Nanobody recognition of 1,4-dihydroxy-2-naphthoyl-CoA hydrolase

The target was bacterial 1,4-dihydroxy-2-naphthoyl-CoA hydrolase: MGLQETIGIEIVSVEKGKAVVQLEVTEKVHQPFGYLHGGVSVVLAEHAASIGAAKSIEPDEIVFGLEINANHLASKQAGLVTATAEAIHIGKSTQVWEIKITDETEKLLCISRCTIAVKKKRK

The starting nanobody, numbered sequentially, was: QVQLQESGGGLVQPGGSLRLSCAASGFTGKPTSDSWVRQAPGEGREWVSSISWRTKHEYYADSVKGRFTIARDNVKNTLYLLMDSLKSDDTAVYYCARRYRTPNGYFRIYWGQGTQVTVSS

Here is the predicted structure of the unmutated complex.
């Protein structure tokens, strides 16, 4: 059982070029002042990008996060947040994904870009 | 064909109570969340309360915590907002919203038309 299960990331949908995940904002994901931890938003974004990226590779391939950046635009104390990842580029060895994290009113909380490396599985 | 329709708004005195209803129809799958959002004249939308379909946990904005209660009746397919101890600052149009995946694959928020709540002496 990994990090996504521990913090409660729910996979809503996954298809080629798009993935949607949701997280409930509770005390277990708060930073010390009671707001959604910015690092948790980054975990959510990378998870969405990674599961989306895995839909566009061959059976003998695997994906790894290579780089992620994020800008935190608004805070959230409680409720639900949704990460929508959309592919910008799906190449042979790399993919680039944009992730928008929004609240229940579609207010943008975080904008992220994630680069995914595509590699062959080891033996 | 999906529809959300609010009712139950009106004029009420400070300290009073109202129950808002949001009837849902045409949704054939499971939503991920239901919410109440309000908009006062000249203001942006303000999140009020949400309930998760998966966990059934209820969430409230600080401005309404302890005064408002969100509830869902799955038999009637209706979302409620029970509002107590109303203040003039609660005057707004109240919308229900549902986040849902359509049968043809779009994942969107669906909004009702809104119901007016006016708190004035």
């Amino acid at each position: 059982m990994g990090l996504q299960e521990t913090i409660g990331i729910e996979i809503v949908s996954v298809e080629k070029g798009k993935a949607v995940v949701q997280l409930e904002v509770t005390e277990k994901v708060h930073q010390p002042f009671g707001y959604l931890h910015g690092g948790v938003s980054v975990v959510l974004a990378e998870h969405a990008a990674s599961i989306g990226a895995a839909k566009s590779i061959e059976p003998d391939e695997i994906v790894f996060g290579l780089e992620i950046n994020a800008n935190h635009l608004a805070s959230k104390q409680a409720g639900l947040v949704t990460a929508t990842a959309e592919a910008i580029h799906i190449g042979k060895s790399t993919q680039v994904w944009e992730i928008k994290i929004t609240d229940e009113t579609e207010k943008l909380l975080c904008i992220s870009r994630c680069t995914i490396a595509v590699k062959k599985k080891r033996k | 064909q999906v529809q959300l329709q609010e009712s139950g708004g009106g004029l009420v005195q400070p300290g009073g109570s109202l129950r808002l209803s949001c009837a849902a129809s045409g949704f054939t799958g499971k939503p991920t969340s239901d919410s109440w959002v309000r908009q006062a004249p000249g203001e942006g939308r303000e999140w009020v309360s949400s309930i998760s379909w998966r966990t059934k946990h209820e969430y409230y904005a600080d401005s309404v915590k302890g005064r408002f209660t969100i509830a869902r009746d799955n038999v009637k397919n209706t979302l409620y907002l029970l509002m107590d101890s109303l203040k003039s600052d609660d005057t707004a149009v109240y919308y229900c919203a549902r986040r849902y995946r359509t049968p043809n694959g779009y994942f969107r928020i669906y909004w009702g038309q809104g119901t007016q709540v006016t708190v004035s002496s």

All structures and binding outcomes described here were computed, not measured.

1. The edit T55N, in CDR2, greatly reduced predicted binding. The binder's Thr55 had rested against the target's Glu24 and hydrogen-bonded to it, whereas the variant could not be placed reliably on the target. Asparagine can also donate a hydrogen bond, so threonine's compact, branched shape may have been what mattered. The starting design was retained.

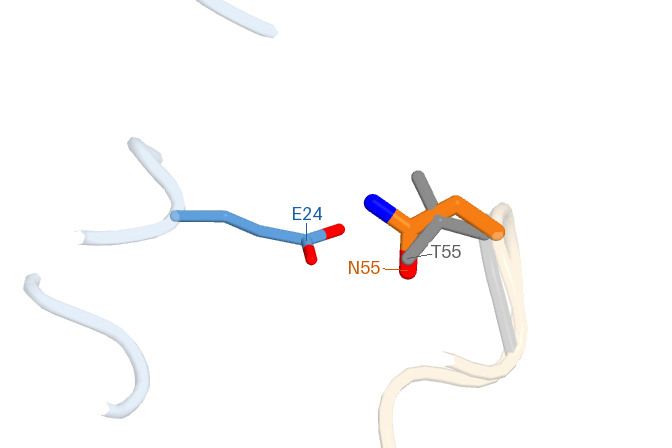
T55N overlaid on the earlier pose, with the old side chain in gray, the new one in orange and target Glu24 in blue. Each close-up shows one of several predicted models, with close polar atoms joined by dashes; a bond that most other predictions lack is treated as absent in the text.

2. Together, Y59R in CDR2 and G105Y in CDR3 were predicted to be severely damaging. The binder's Tyr59 had hydrogen-bonded to target Glu24 and lain across Thr26, Ala78, Gly79 and Leu80, while its Gly105 only grazed target Glu15. No convincing complex emerged. Losing the broad aromatic contact was a plausible cause, although the edits were not separated. Neither was kept.

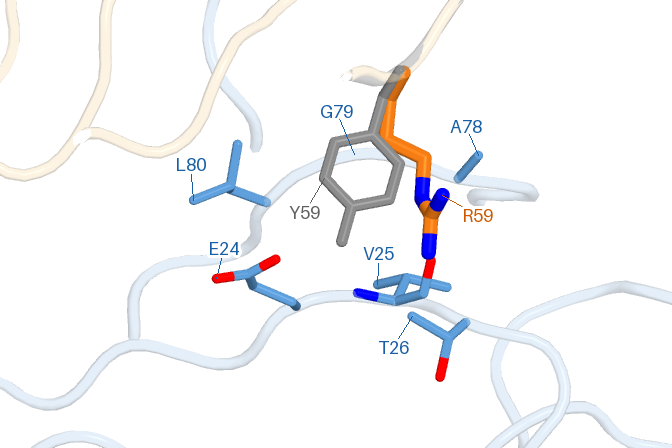
Y59R overlaid on the earlier pose, near target Glu24, Thr26, Ala78, Gly79 and Leu80.

3. With S33M in CDR1 and I109M in CDR3, predicted affinity fell steeply. The binder's Ser33 had touched target Leu80, and its Ile109 had met target Glu104 and Glu106. Two long, flexible methionines left no dependable binding arrangement from which to assign blame, and both were discarded.

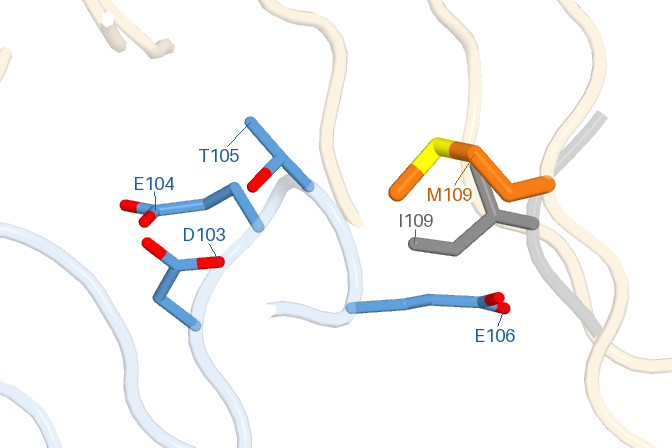
I109M beside target Asp103, Glu104, Thr105 and Glu106.

4. The CDR1 edits P31S and S33Y improved predicted binding and were carried forward. Binder position 31 made no lasting contact before or after. Tyr33 kept serine's contact with target Leu80, hydrogen-bonded to its backbone, and both touched and hydrogen-bonded to target Glu104. The nanobody shifted: its Arg45 settled against target Thr105, while its Thr32 and Ser35 lost their contacts. A ring tipped with a hydroxyl seemed suited to this mixed apolar and polar patch, though P31S may have contributed.

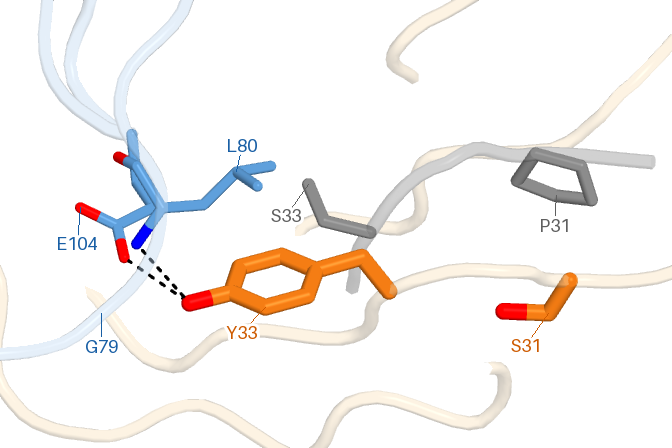
S33Y and P31S with target Gly79, Leu80 and Glu104.

5. Predicted affinity rose with E58I in CDR2, which joined the best design so far. Neither side chain engaged the target steadily, so direct contacts did not explain the gain. Removing a negative charge may have eased the approach to a glutamate-rich surface.

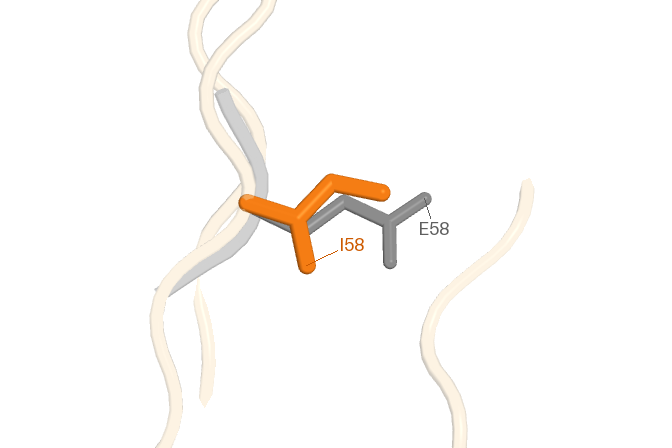
E58I, with no target residue near enough to be drawn.

6. Combining Y33L with the CDR3 edit R99N was predicted to destabilize the complex strongly. The binder's Leu33 touched target Glu24, Gly79 and Leu80 but could not supply tyrosine's hydrogen bonds. Its Asn99 preserved arginine's bond to target Gln22 and reached Glu10 and Leu80. Elsewhere, CDR3 gained contacts around target Ile11, but binder Trp47 lost packing and Thr55 lost its bond to target Glu24. The new contacts apparently did not repay the losses, and the pair was dropped.

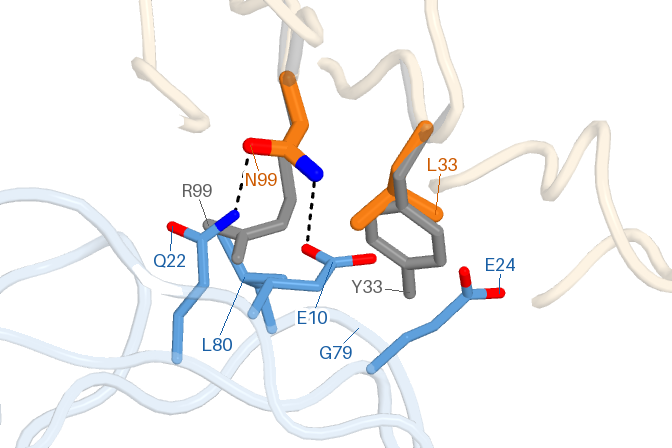
Y33L and R99N, with the old binder overlaid on the new pose, near target Glu10, Gln22, Glu24, Gly79 and Leu80.

7. Pairing Y33L with R54H in CDR2 sharply reduced predicted binding. Besides removing the tyrosine hydroxyl, this step replaced the binder arginine that formed a salt bridge with target Glu10. Histidine is shorter and mostly neutral, making it an unlikely substitute. The variant had no trustworthy placement and was set aside; either edit could have been responsible.

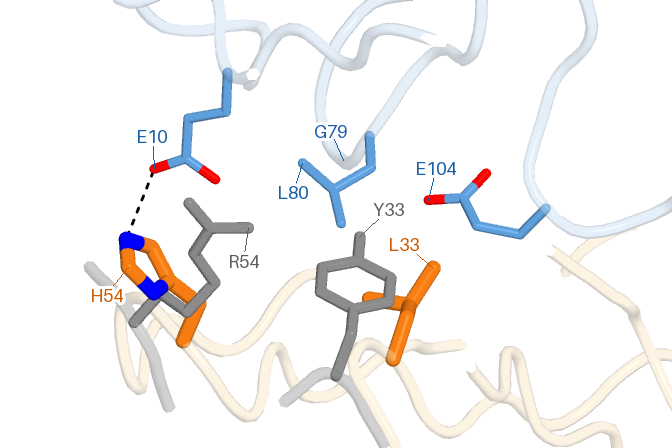
Y33L and R54H with target Glu10, Gly79, Leu80 and Glu104.

8. The CDR2 edit S52N was predicted to be damaging. Like serine, the binder's Asn52 hydrogen-bonded to target Glu24, and its His57 now did too, but its Arg54 no longer lay against target Glu10. The larger amide may have disturbed a closely fitted loop despite the added bond. Serine stayed.

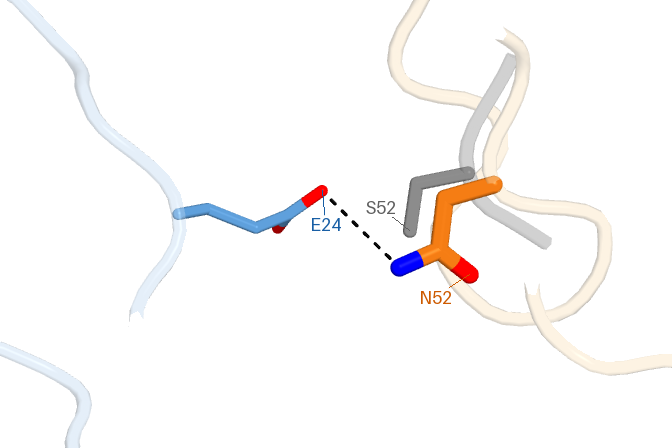
S52N next to target Glu24.

9. Predicted binding was essentially unchanged by T55V with R99M. The binder's Val55 still leaned on target Glu24, without a hydrogen bond. Its Met99 exchanged target Gln22 for Leu80, and its Tyr106 and Phe107 gained contacts. Since valine resembles threonine in shape, the result suggested that fit mattered more than the hydroxyl at position 55, although gains in CDR3 could have masked a cost. The edits were not adopted.

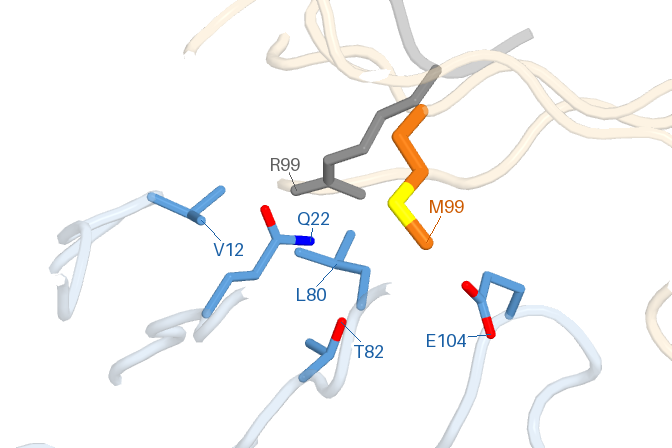
R99M among target Val12, Gln22, Leu80, Thr82 and Glu104.

10. The CDR2 pair R54D and Y59T caused a large fall in predicted affinity and was rejected. The first edit put a negative charge where the binder had paired with target Glu10; the second removed the ring spanning target Glu24, Thr26, Ala78 and Gly79. Repulsion and lost packing were both reasonable explanations, but no reliable structure was available to distinguish them.

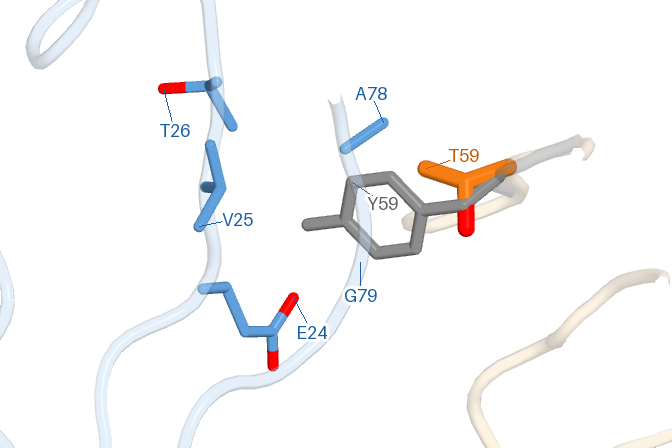
Y59T overlaid on the earlier pose, near target Glu24, Thr26, Ala78 and Gly79.

11. W53G in CDR2 and F107Y in CDR3 were jointly predicted to be advantageous, and both entered the best design so far. The binder's Tyr107 retained phenylalanine's contact with target Val12 and added packing and a hydrogen bond at Gln22. Its Arg99 switched from target Gln22 to the backbone of Glu104. Binder position 53 had no persistent contact in either form. The new hydroxyl offered the visible explanation, but an effect of glycine on the loop could not be excluded.

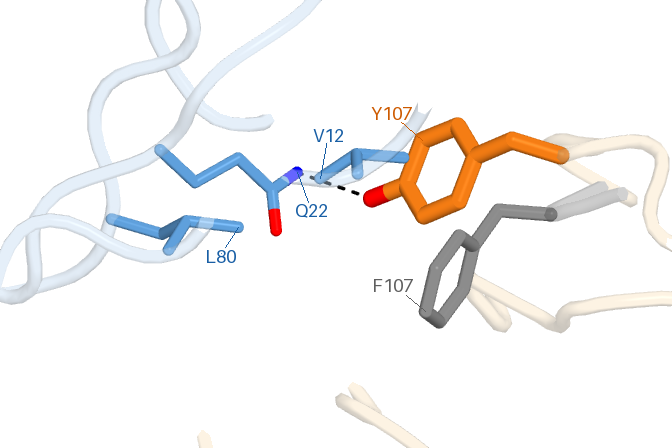
F107Y with target Val12, Gln22 and Leu80.

12. I109T, in CDR3, reduced predicted binding and was not kept. The binder's Ile109 had rested on target Glu106, a contact the smaller, more polar threonine did not maintain. Binder Arg99 also swung back from the target's Glu104 backbone to Gln22, and Tyr107 lost its bond there. Isoleucine thus appeared to help organize its CDR3 neighbors.

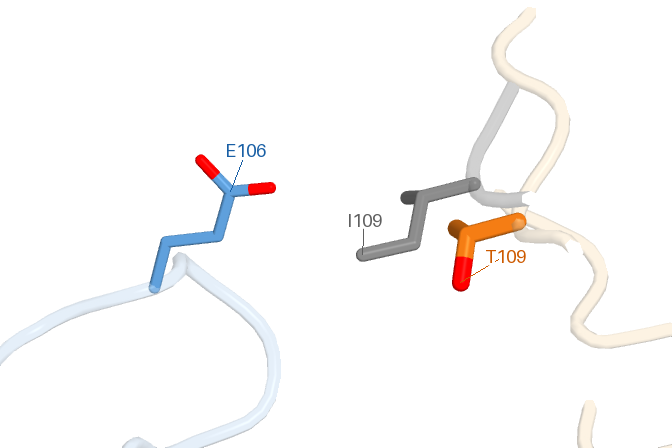
I109T near target Glu106.

13. On its own, Y33V was predicted to destabilize the complex severely. Valine lacked the reach and hydroxyl with which the binder's Tyr33 had engaged target Leu80 and Glu104, and the variant found no well-defined position. This single edit gave the clearest evidence for the value of the tyrosine, which remained.

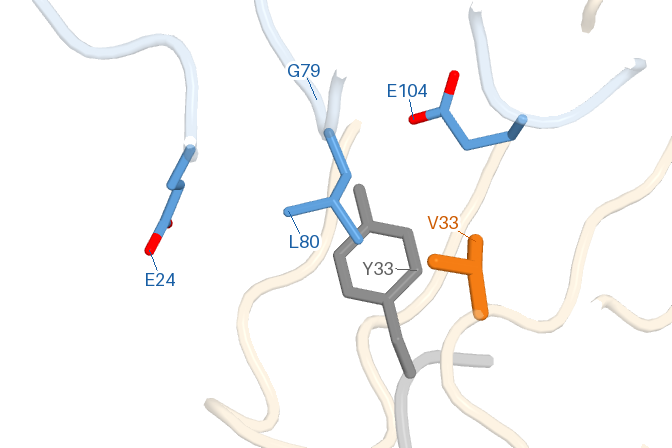
Y33V with target Glu24, Gly79, Leu80 and Glu104.

14. Predicted affinity fell when R54G accompanied I109L. The binder's Arg54 had by now formed salt bridges with both target Glu10 and Glu24, and glycine gave these up. Its Leu109 only brushed target Glu106, while its Thr55 and Arg99 also lost contacts. Either edit might have accounted for the decline, and neither was retained.

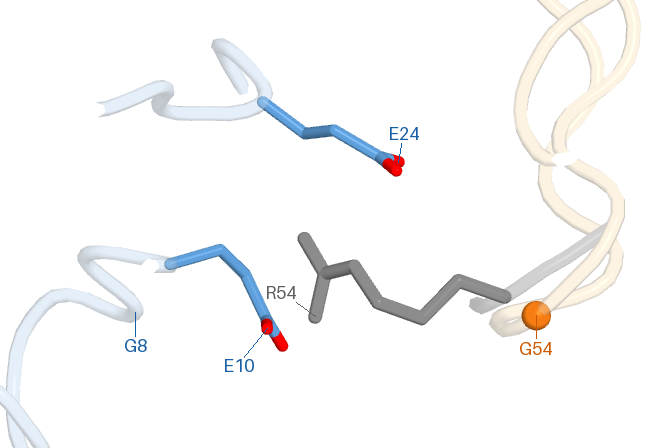
R54G near target Gly8, Glu10 and Glu24.

15. The edit T55H was predicted to be damaging. The binder's His55 still touched target Glu24 but hydrogen-bonded to Glu10 instead. Target Glu24 gained a bond from binder His57 and lost its salt bridge with Arg54. The bulkier ring seemed to rearrange the polar network unfavorably, again pointing to a small, branched residue here. Threonine was kept.

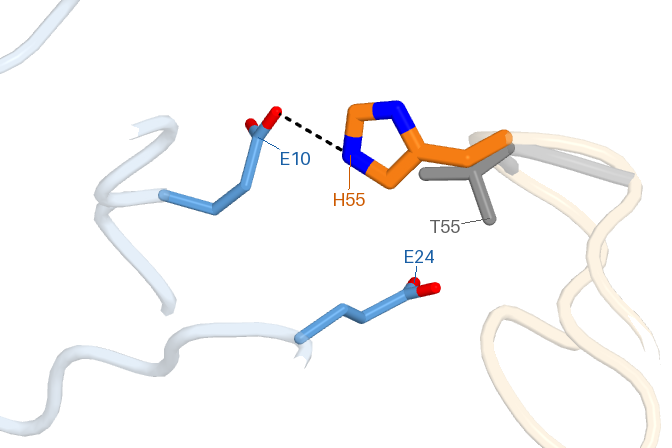
T55H with target Glu10 and Glu24.

16. The CDR3 edits R99K and Y107G greatly reduced predicted binding and were discarded. The binder's Arg99 had bonded to the backbone of target Glu104, and its Tyr107 had covered target Val12 and Gln22. Lysine preserved the charge but not arginine's bonding geometry, and glycine removed the ring altogether. Without a credible complex, their shares of the loss remained unknown.

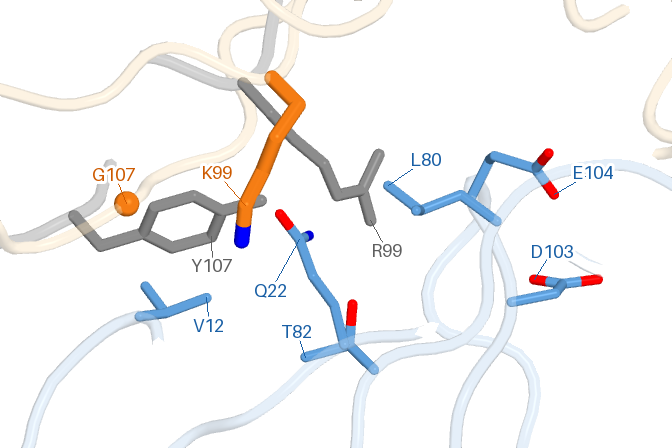
R99K and Y107G with target Val12, Gln22, Leu80, Thr82 and Glu104.

The best design overall came from step 11 and carried P31S, S33Y, W53G, E58I and F107Y. Its predicted binding was much improved over the start, and its interface was modelled with confidence.

Its sequence was: QVQLQESGGGLVQPGGSLRLSCAASGFTGKSTYDSWVRQAPGEGREWVSSISGRTKHIYYADSVKGRFTIARDNVKNTLYLLMDSLKSDDTAVYYCARRYRTPNGYYRIYWGQGTQVTVSS

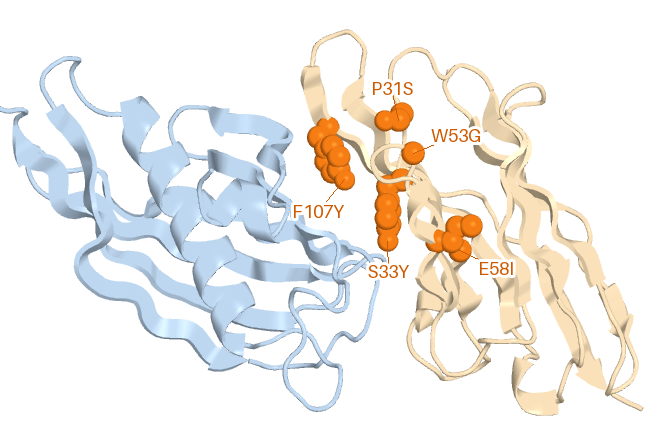
The final complex, with the target in pale blue, the binder in pale orange and side chains that differ from the start as orange spheres.

The predictions favored a binder that offered hydrogen-bond donors and positive charge to the target's glutamates, with tyrosines over the neighboring mixed surfaces. Binder Tyr33, against target Leu80 and Glu104, had the most direct support. Binder Tyr59, at target Glu24, Ala78 and Gly79, and Tyr107, at target Val12 and Gln22, were tested only in paired edits. Around target Glu10 and Glu24, the preferred CDR2 had a small serine at 52, a long, cationic arginine at 54 and a compact, branched residue at 55, with isoleucine rather than glutamate at the non-contacting position 58.

In CDR3, hydrophobic Ile109 suited the contact with target Glu106, while Arg99 appeared replaceable in at least one pairing. The binder's framework residues Val37, Arg45 and Trp47 met target Glu104 and Thr105 but were never varied. The predictions argued against trading the interface tyrosines for non-aromatic residues, enlarging positions 52 or 55, shrinking position 109 or, on evidence from pairs, removing the positive charge at 54. Extra hydrogen bonds did not improve predicted binding by themselves when the surrounding fit suffered.